Interviewer: How does a small helical binder grip a surface that mixes charges, histidines and exposed leucines? The target is a NUDIX hydrolase from Streptomycetaceae.

Target: MLYPLPEILTNPPRRRLGHQALVLNSDGAVLLLETTHKNGHTLPGGNAERDELPHLAARRHTETQTGLVLPLRTLLATDYTDTRLLPEAVHFVYWGSRLTRAQETTVARHLPPPHVTGLHWVPEARLPDVMATHQHRRTTQALTALARGAHLPFLLRGIPAE

Starting binder: RPIDKLKRKFDEAKARLIANGVSEKEVEELEEEIFLLNDELFGNVGYYTEEIIELPFRFTMNALDIFADALLEEARRRRRRRGRRR

Here is the predicted structure of the unmutated complex.
């Protein structure tokens, strides 16, 4: 017989989770989305659905938005964000890939969903021109981590995720 | 684009704040706050109906009005305090 659990165990404090991918072309430019509803361009990604594993959410959103099928098994950054008006969030930036020419062609031919109005390759030096400040800072830190080889595994119950 | 209405509203607020002595740093901090709020409200793209999509923009525009008014009032208090120090 299962006993009812106290609310502290069934309804703990909540945080929002976001999942993004850093993807580079052969020249090292960053893949960004232009959208109808956000200020500036952003990394591909989105939120997990209920019961969806976080890295699988990153894969699904990246594939839908860009046409790329990427493993997304390691992290380059975690970004704690708060606002005065919303619960805190943690955003995970996964390492995607430096693309092959075939993968660049996949992106070029992809028809994104309606709220994504463009896919852009943006060199690091130009990121502040096209990104909101918080997105630019997050992306720069992910690029720094990549350059230093400072990847962390995304783990599921202590095991590297597949 | 729907985001362009918020951008225009922010640009109007920025001009008014600067004209009333609010520092560029304070305006930059406001800009970051408002567009972070907008970005976070739309964290889960594609799950909103057309009616629900408009709600985040209205919320953010209301937040901008509140935060900008607070900056204007603080700028007025700073000018009054300087005027009393003689």
């Amino acid at each position: 017989m299962l006993y009812p659990l106290p609310e502290i165990l069934t309804n703990p404090p909540r945080r929002r989770l976001g999942h993004q991918a850093l993807v580079l072309n052969s020249d090292g430019a960053v893949l960004l989305l232009e959208t109808t509803h956000k200020n500036g361009h952003t990394l591909p990604g989105g939120n997990a659905e209920r019961d969806e594993l976080p890295h699988l959410a990153a894969r699904r959103h990246t594939e839908t938005q860009t046409g790329l099928v990427l493993p997304l098994r390691t992290l380059l950054a975690t970004d704690y964000t708060d606002t005065r008006l919303l619960p805190e969030a943690v955003h995970f930036v996964y390492w995607g890939s430096r693309l092959t020419r075939a993968q660049e062609t996949t992106v070029a031919r992809h028809l994104p969903p309606p709220h994504v109005t463009g896919l852009h390759w943006v060199p690091e030096a130009r990121l502040p021109d096209v990104m909101a400040t918080h997105q630019h800072r997050r992306t720069t830190q992910a690029l720094t981590a990549l350059a230093r080889g400072a990847h962390l595994p995304f783990l599921l119950r202590g095991i590297p995720a597949e | 684009r729907p985001i362009d209405k918020l951008k225009r509203k922010f640009d109007e607020a920025k001009a008014r704040l600067i004209a009333n002595g609010v520092s560029e740093k304070e305006v930059e901090e406001l800009e970051e706050e408002i567009f972070l709020l907008n970005d976070e409200l739309f964290g889960n793209v594609g799950y909103y109906t057309e009616e629900i999509i408009e709600l985040p923009f209205r919320f953010t525009m209301n937040a901008l009005d509140i935060f900008a008014d607070a900056l204007l009032e603080e700028a007025r208090r700073r000018r009054r305090r300087r005027g009393r120090r003689r």

Designer: The structures and verdicts here are all computed predictions, with no affinity measured. Replacements are in the binder, and the partners they touch belong to the target. Each variant is compared with the template, the best design so far.

Interviewer: Take Arg1Lys, Gly43Asp and Asn44Leu. Arg1 pairs with Glu34 and hydrogen-bonds to Thr35's backbone, while Gly43 and Asn44 meet Asn47.

Designer: Computed binding goes up, making this the template. Lys1 keeps Glu34, Leu44 makes only glancing contact, and Asp43 gains a salt bridge to Lys38. That charge pair plausibly helps, though the replacements aren't separated.

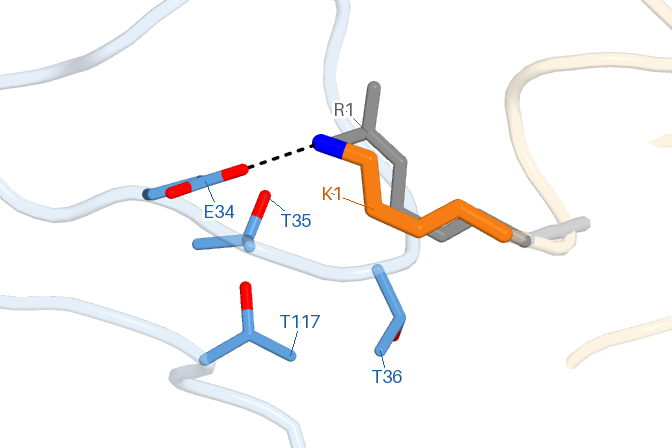
Arg1Lys near target Glu34 and Thr36, with the old side chain gray, the new orange and target residues blue. Here and below, any dashes link polar atoms that lie close in one sampled model; a bond that most other predictions lack is treated as absent in the text.

Interviewer: What about Lys7His, Phe35Val and Asp43Asn? Lys7 and Phe35 touch Asn39, and Asp43 pairs with Lys38.

Designer: The variant is expected to be a weaker binder. His7 and Val35 still reach Asn39, but neutral Asn43 offers Lys38 only a hydrogen bond. The binder's N-terminus also loses contacts, so several losses may contribute.

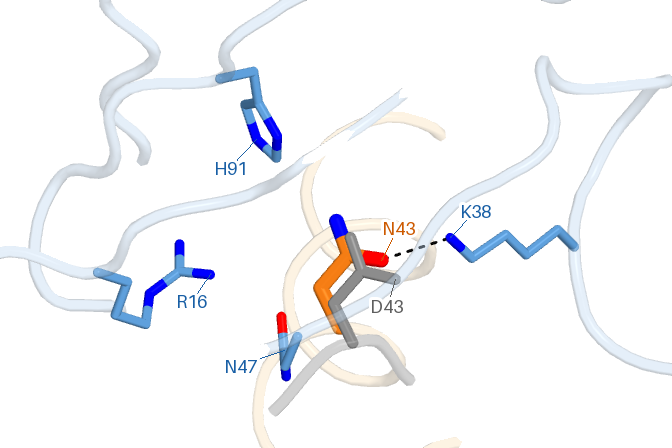
Asp43Asn with target Lys38 and Asn47.

Interviewer: And Lys7Arg with Tyr48Pro? Lys7 rests against Asn39; Tyr48, in a loop, has no steady partner.

Designer: Computed binding rises, and both join the template. Arg7 hydrogen-bonds to Asn39, and Pro48 lies against His37 and His115. Proline may also stiffen the loop.

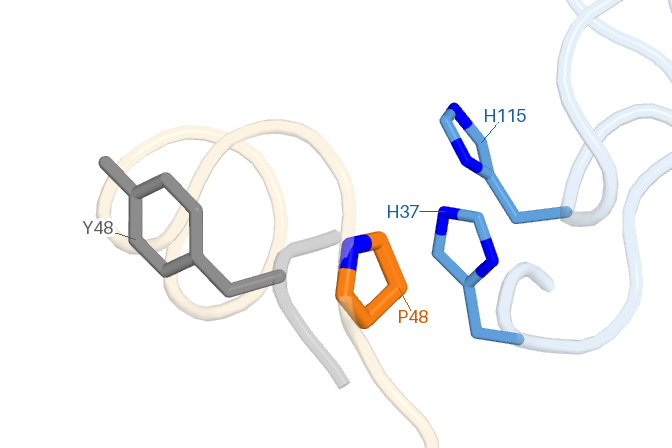
Tyr48Pro near target His37 and His115, with the old binder laid onto the new pose.

Interviewer: Consider Ile3Leu and Leu36Ala. Ile3 lines the target loop from Thr36 to Asn39, with a backbone hydrogen bond to Thr36. Leu36 touches Thr83 and His134.

Designer: Computed binding is about level, so the template stays. Leu3 loses the backbone bond and Ala36 loses Thr83, but binder Tyr47 gains Gln65 and Pro113, perhaps compensating.

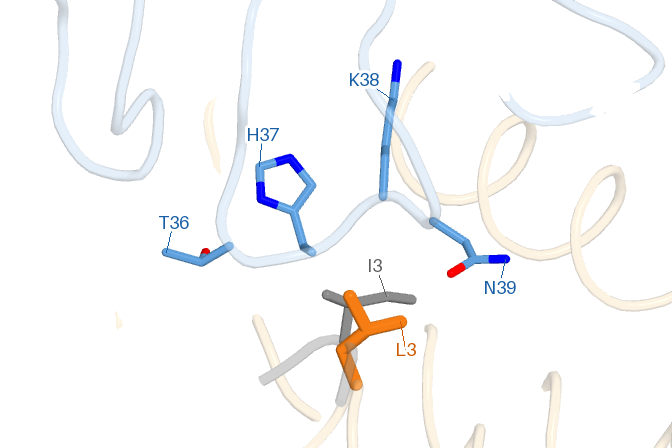
Ile3Leu along target Thr36 to Asn39.

Interviewer: How about Pro2Val, Glu40Leu and Pro48Ile? Pro2 touches Thr36, Glu40 bonds with Arg16 and His91, and Pro48 meets His37 and His115.

Designer: Computed binding falls sharply. Val2 and Ile48 keep their neighbors, but Leu40 touches only Ala89. Leaving Arg16 without its acidic partner is a likely cost, as is losing the prolines' rigidity.

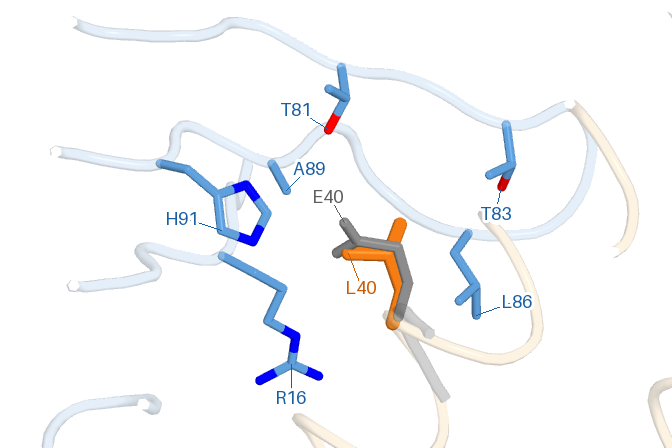
Glu40Leu among target Arg16, Ala89 and His91.

Interviewer: What of Glu32Asp and Glu40Asp, in the second helix? Those glutamates pair with Arg137 and Arg16, respectively.

Designer: This is expected to be a stronger binder, and becomes the template. Both salt bridges survive, although the His91 bond goes, and binder Tyr47 gains Gln65. Shorter acids may hold their partners with less flexibility to surrender.

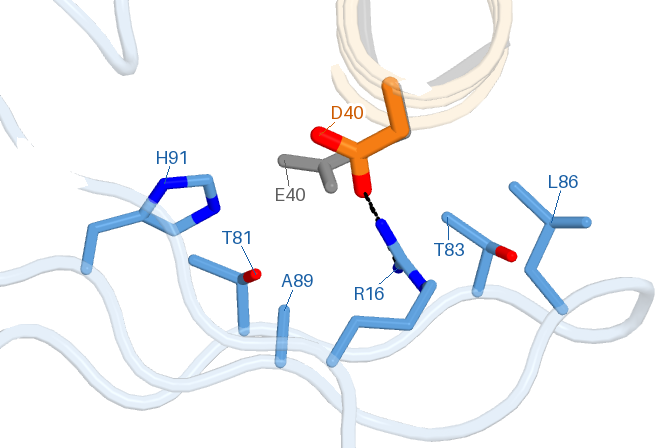
Glu40Asp with target Arg16 and His91.

Interviewer: Take Ile3Asp and Tyr47Thr. Ile3 follows the Thr36 loop; Tyr47 hydrogen-bonds to His61 and Gln65 and leans against Thr64 and Pro113.

Designer: Computed binding drops steeply. Asp3 only grazes its loop, and Thr47 touches just His115. Two anchors loosen together, so neither takes the blame alone.

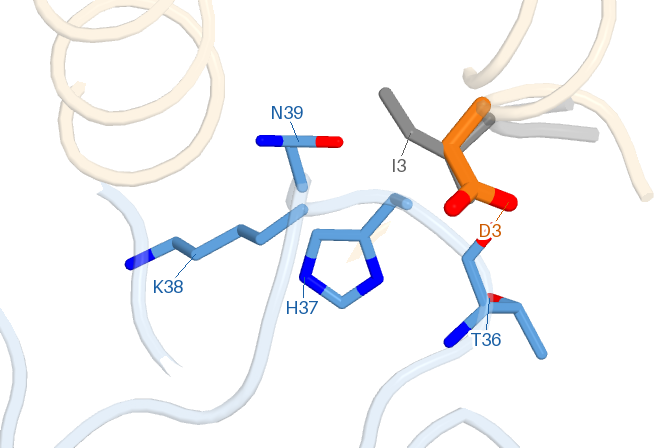
Ile3Asp beside target Thr36 to Asn39.

Interviewer: And Glu33Arg with Tyr47Leu? Glu33 engages Arg84's charge and backbone, while Tyr47 spans His61, Thr64, Gln65 and Pro113.

Designer: A much weaker binder is expected. Arg33 puts positive charge beside Arg84, probably repelling it. Leu47 retains only Pro113 and has no hydroxyl for hydrogen bonding.

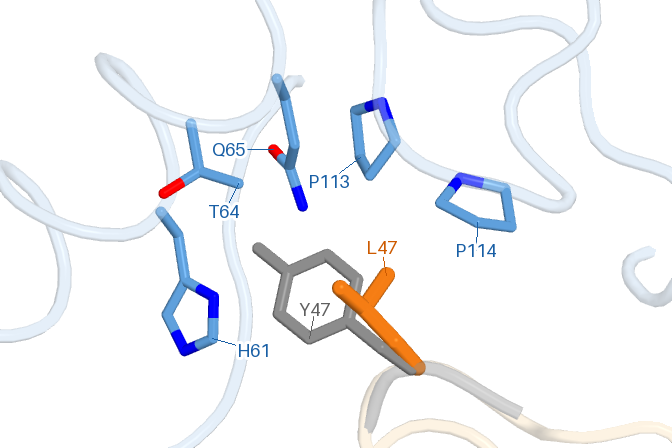
Tyr47Leu near target His61, Gln65 and Pro113.

Interviewer: What happens with Asp39Glu and Thr49Asp? Asp39 touches Lys38 and hydrogen-bonds to His134; Thr49 brushes His115.

Designer: Computed binding goes down a long way. Glu39 bonds to both His134 and Gln135, and Asp49 has no steady partner. Those contacts hardly explain the drop, but binder Tyr47 slips from His61, Thr64 and Pro113, suggesting a disturbed loop.

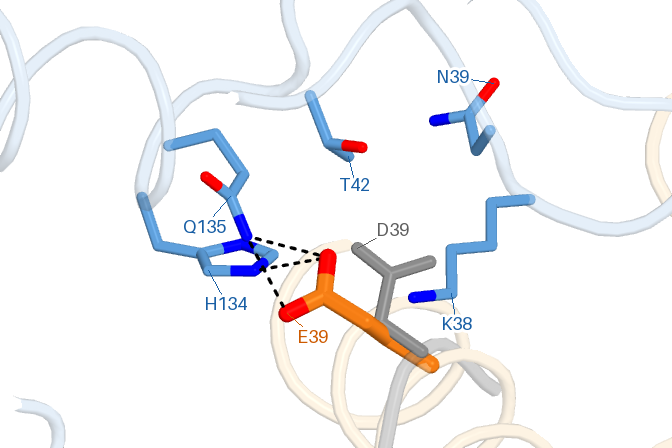
Asp39Glu with target Lys38, His134 and Gln135.

Interviewer: Consider Glu50Leu, Phe57Tyr and Phe59Tyr. Glu50 hydrogen-bonds to His115. In the third helix, Phe57 touches His37 and Phe59 touches Leu85.

Designer: The variant is expected to be a far weaker binder. Leu50 loses its partner, Tyr57 only skims Thr36 and His37, and Tyr59 keeps Leu85. The lost bond or the added hydroxyls could be responsible.

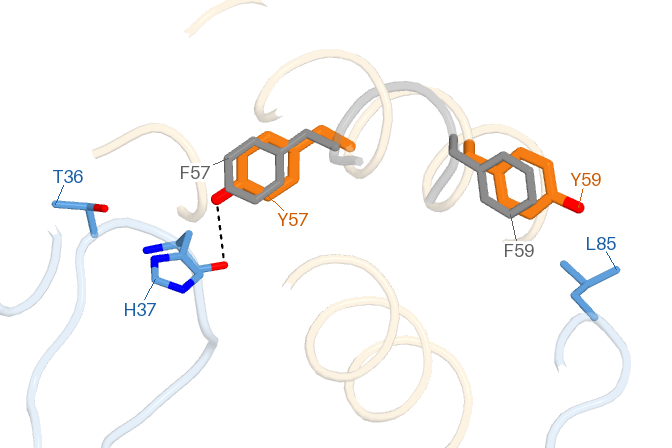
Phe57Tyr and Phe59Tyr near target His37 and Leu85.

Interviewer: How about Asp39Trp, Leu44Ile and Pro48Tyr? Asp39 bonds to His134, Leu44 grazes Arg16, Asn47 and Leu86, and Pro48 meets His37 and His115.

Designer: Computed binding sinks substantially. Trp39 spreads across more surface without the hydrogen bond, Ile44 contacts Arg16 and Leu86, and Tyr48 keeps both histidines. Binder Asp32 loses its Arg137 salt bridge, so the added bulk may displace the helix.

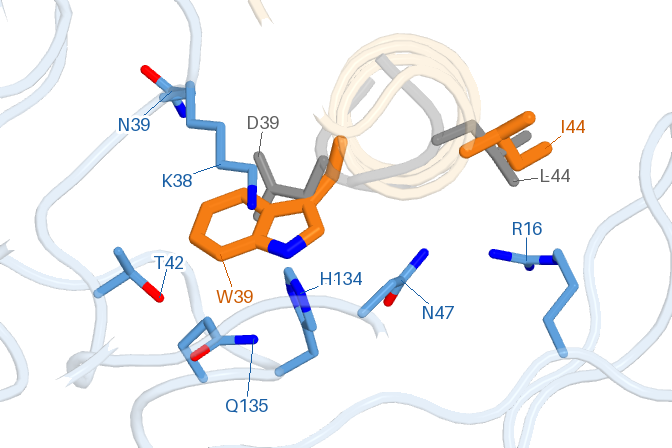
Asp39Trp and Leu44Ile near target Arg16, Lys38 and His134.

Interviewer: And Tyr47Thr with Phe59Leu? Tyr47 occupies the patch around His61 and Gln65, and Phe59 covers Leu85.

Designer: Computed binding goes down. Neither new residue holds a steady contact. Threonine has a hydroxyl, but presumably lacks the reach to use it here.

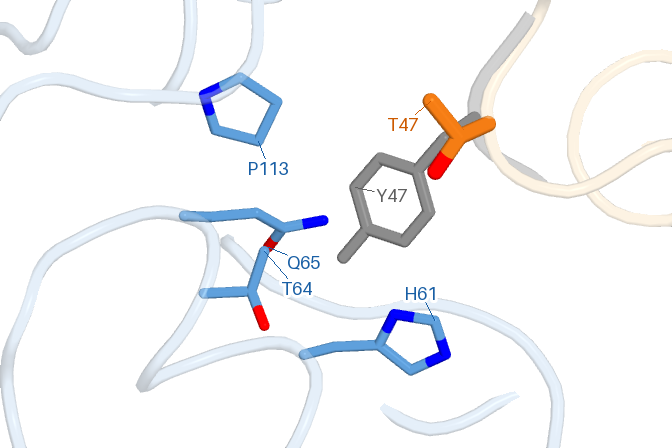
Tyr47Thr near target His61, Thr64, Gln65 and Pro113.

Interviewer: Take Leu36Ile and Phe57Ile. Leu36 touches Thr81, Thr83 and His134, and Phe57 touches His37.

Designer: A stronger binder is expected, and the template takes both. Ile36 loses Thr81 and Ile57 only brushes His37, so their own contacts don't explain it. Nearby adjustments might: binder Leu37 regains Leu85, and binder Asp39 bonds to Gln135 again.

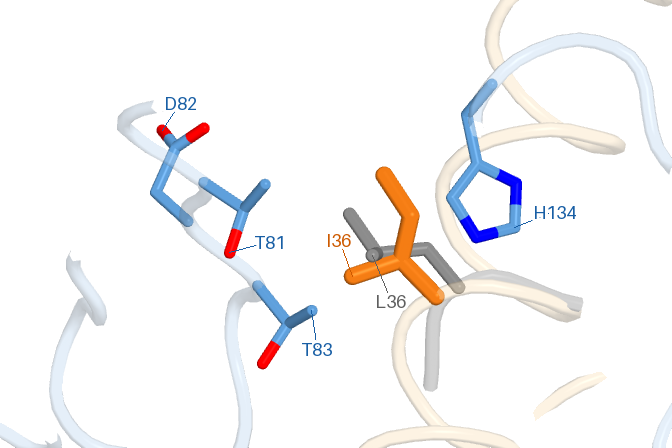
Leu36Ile among target Thr81, Thr83 and His134.

Interviewer: What about Asp40Glu and Leu41Gln? Asp40 pairs with Arg16, and Leu41 sits against Leu86.

Designer: Computed binding declines. Glu40 keeps Arg16 and adds hydrogen bonds to Thr81 and His91, but binder Asp39 loses its bonds to His134 and Gln135. Gln41 still meets Leu86, probably a poor neighbor for a polar amide.

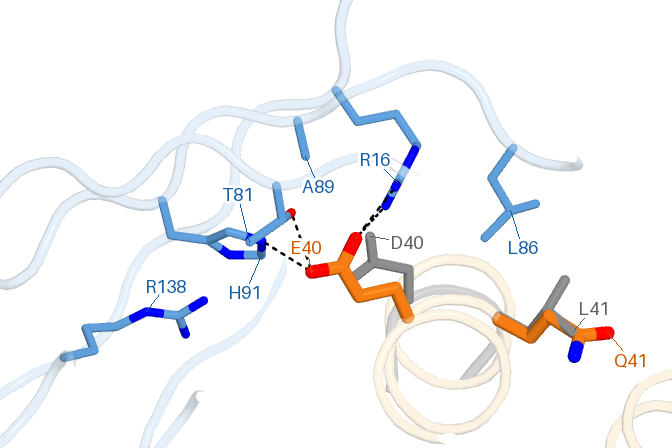
Asp40Glu and Leu41Gln with target Arg16, Leu86 and His91.

Interviewer: Consider Phe42Ile and Asp43Gly. Phe42 rests on His37, and Asp43 pairs with Lys38.

Designer: This is expected to be a much weaker binder. Ile42 touches His37 and Lys38, while Gly43 trades the salt bridge for a backbone bond to Asn47. Binder Tyr47 also loses His61. The result fits a need for charge at 43, though the missing ring could matter too.

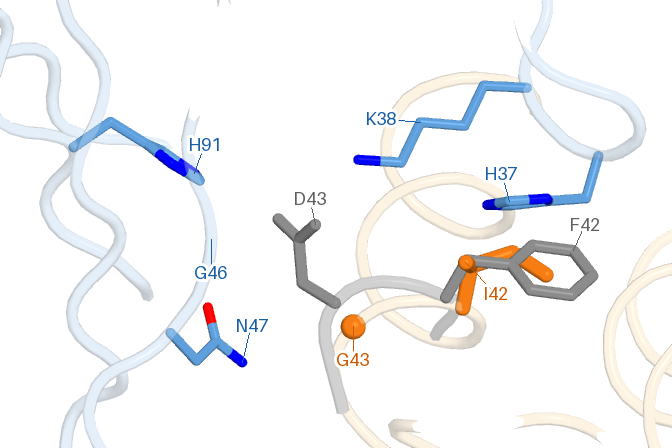
Phe42Ile and Asp43Gly near target His37, Lys38 and Asn47.

Interviewer: And Leu37Ile with Phe59Leu? Leu37 contacts Leu85 and Leu86, and Phe59 contacts Leu85.

Designer: Computed binding is essentially unchanged, so the template stands. Ile37 shifts to Thr83 and Leu85, and Leu59 again loses contact. That loss seems tolerable, pointing to Tyr47Thr as the costlier half of the earlier pairing.

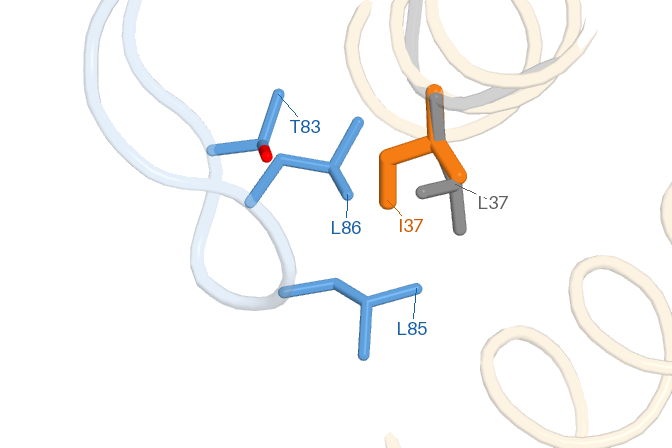
Leu37Ile beside target Thr83, Leu85 and Leu86.

Interviewer: Which design comes out best?

Designer: The one carrying Arg1Lys, Lys7Arg, Glu32Asp, Leu36Ile, Glu40Asp, Gly43Asp, Asn44Leu, Tyr48Pro and Phe57Ile. It is expected to be a far stronger binder than the start, with a confidently predicted interface.

Its sequence: KPIDKLRRKFDEAKARLIANGVSEKEVEELEDEIFILNDDLFDLVGYPTEEIIELPIRFTMNALDIFADALLEEARRRRRRRGRRR

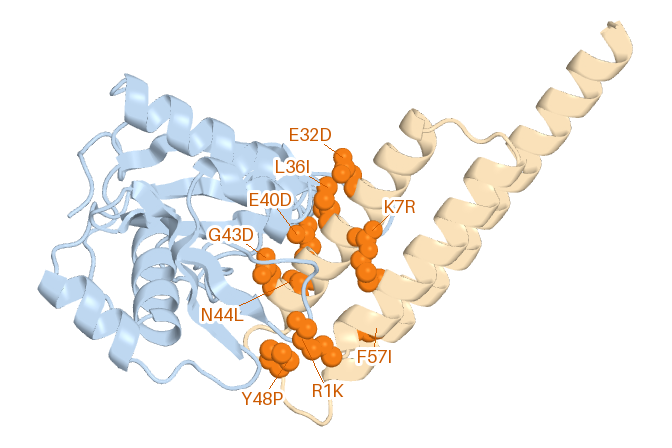
The whole final complex, target pale blue and binder pale orange, with side chains that differ from the start as orange spheres.

Interviewer: So what does this target want?

Designer: The predictions favor a second helix that presents acids to the target's positive charges: Asp32 to Arg137, Glu33 to Arg84, Asp40 to Arg16 and Asp43 to Lys38. A short acid at 39 suits His134 and Gln135. Between them, they favor nonpolar side chains at binder positions 36, 37, 41 and 42, against Thr83, Leu85, Leu86 and His37. On the flanks, binder Ile3 follows the Thr36 loop, Tyr47 supplies reach and hydrogen bonding at His61 and Gln65, and Pro48 sits against His37 and His115.

They disfavor removing or reversing those acidic charges, enlarging position 39, shrinking Tyr47, and putting polar groups at 3 or 41. Since replacements come in groups, these preferences are inferences, and extra contacts alone don't guarantee better computed binding.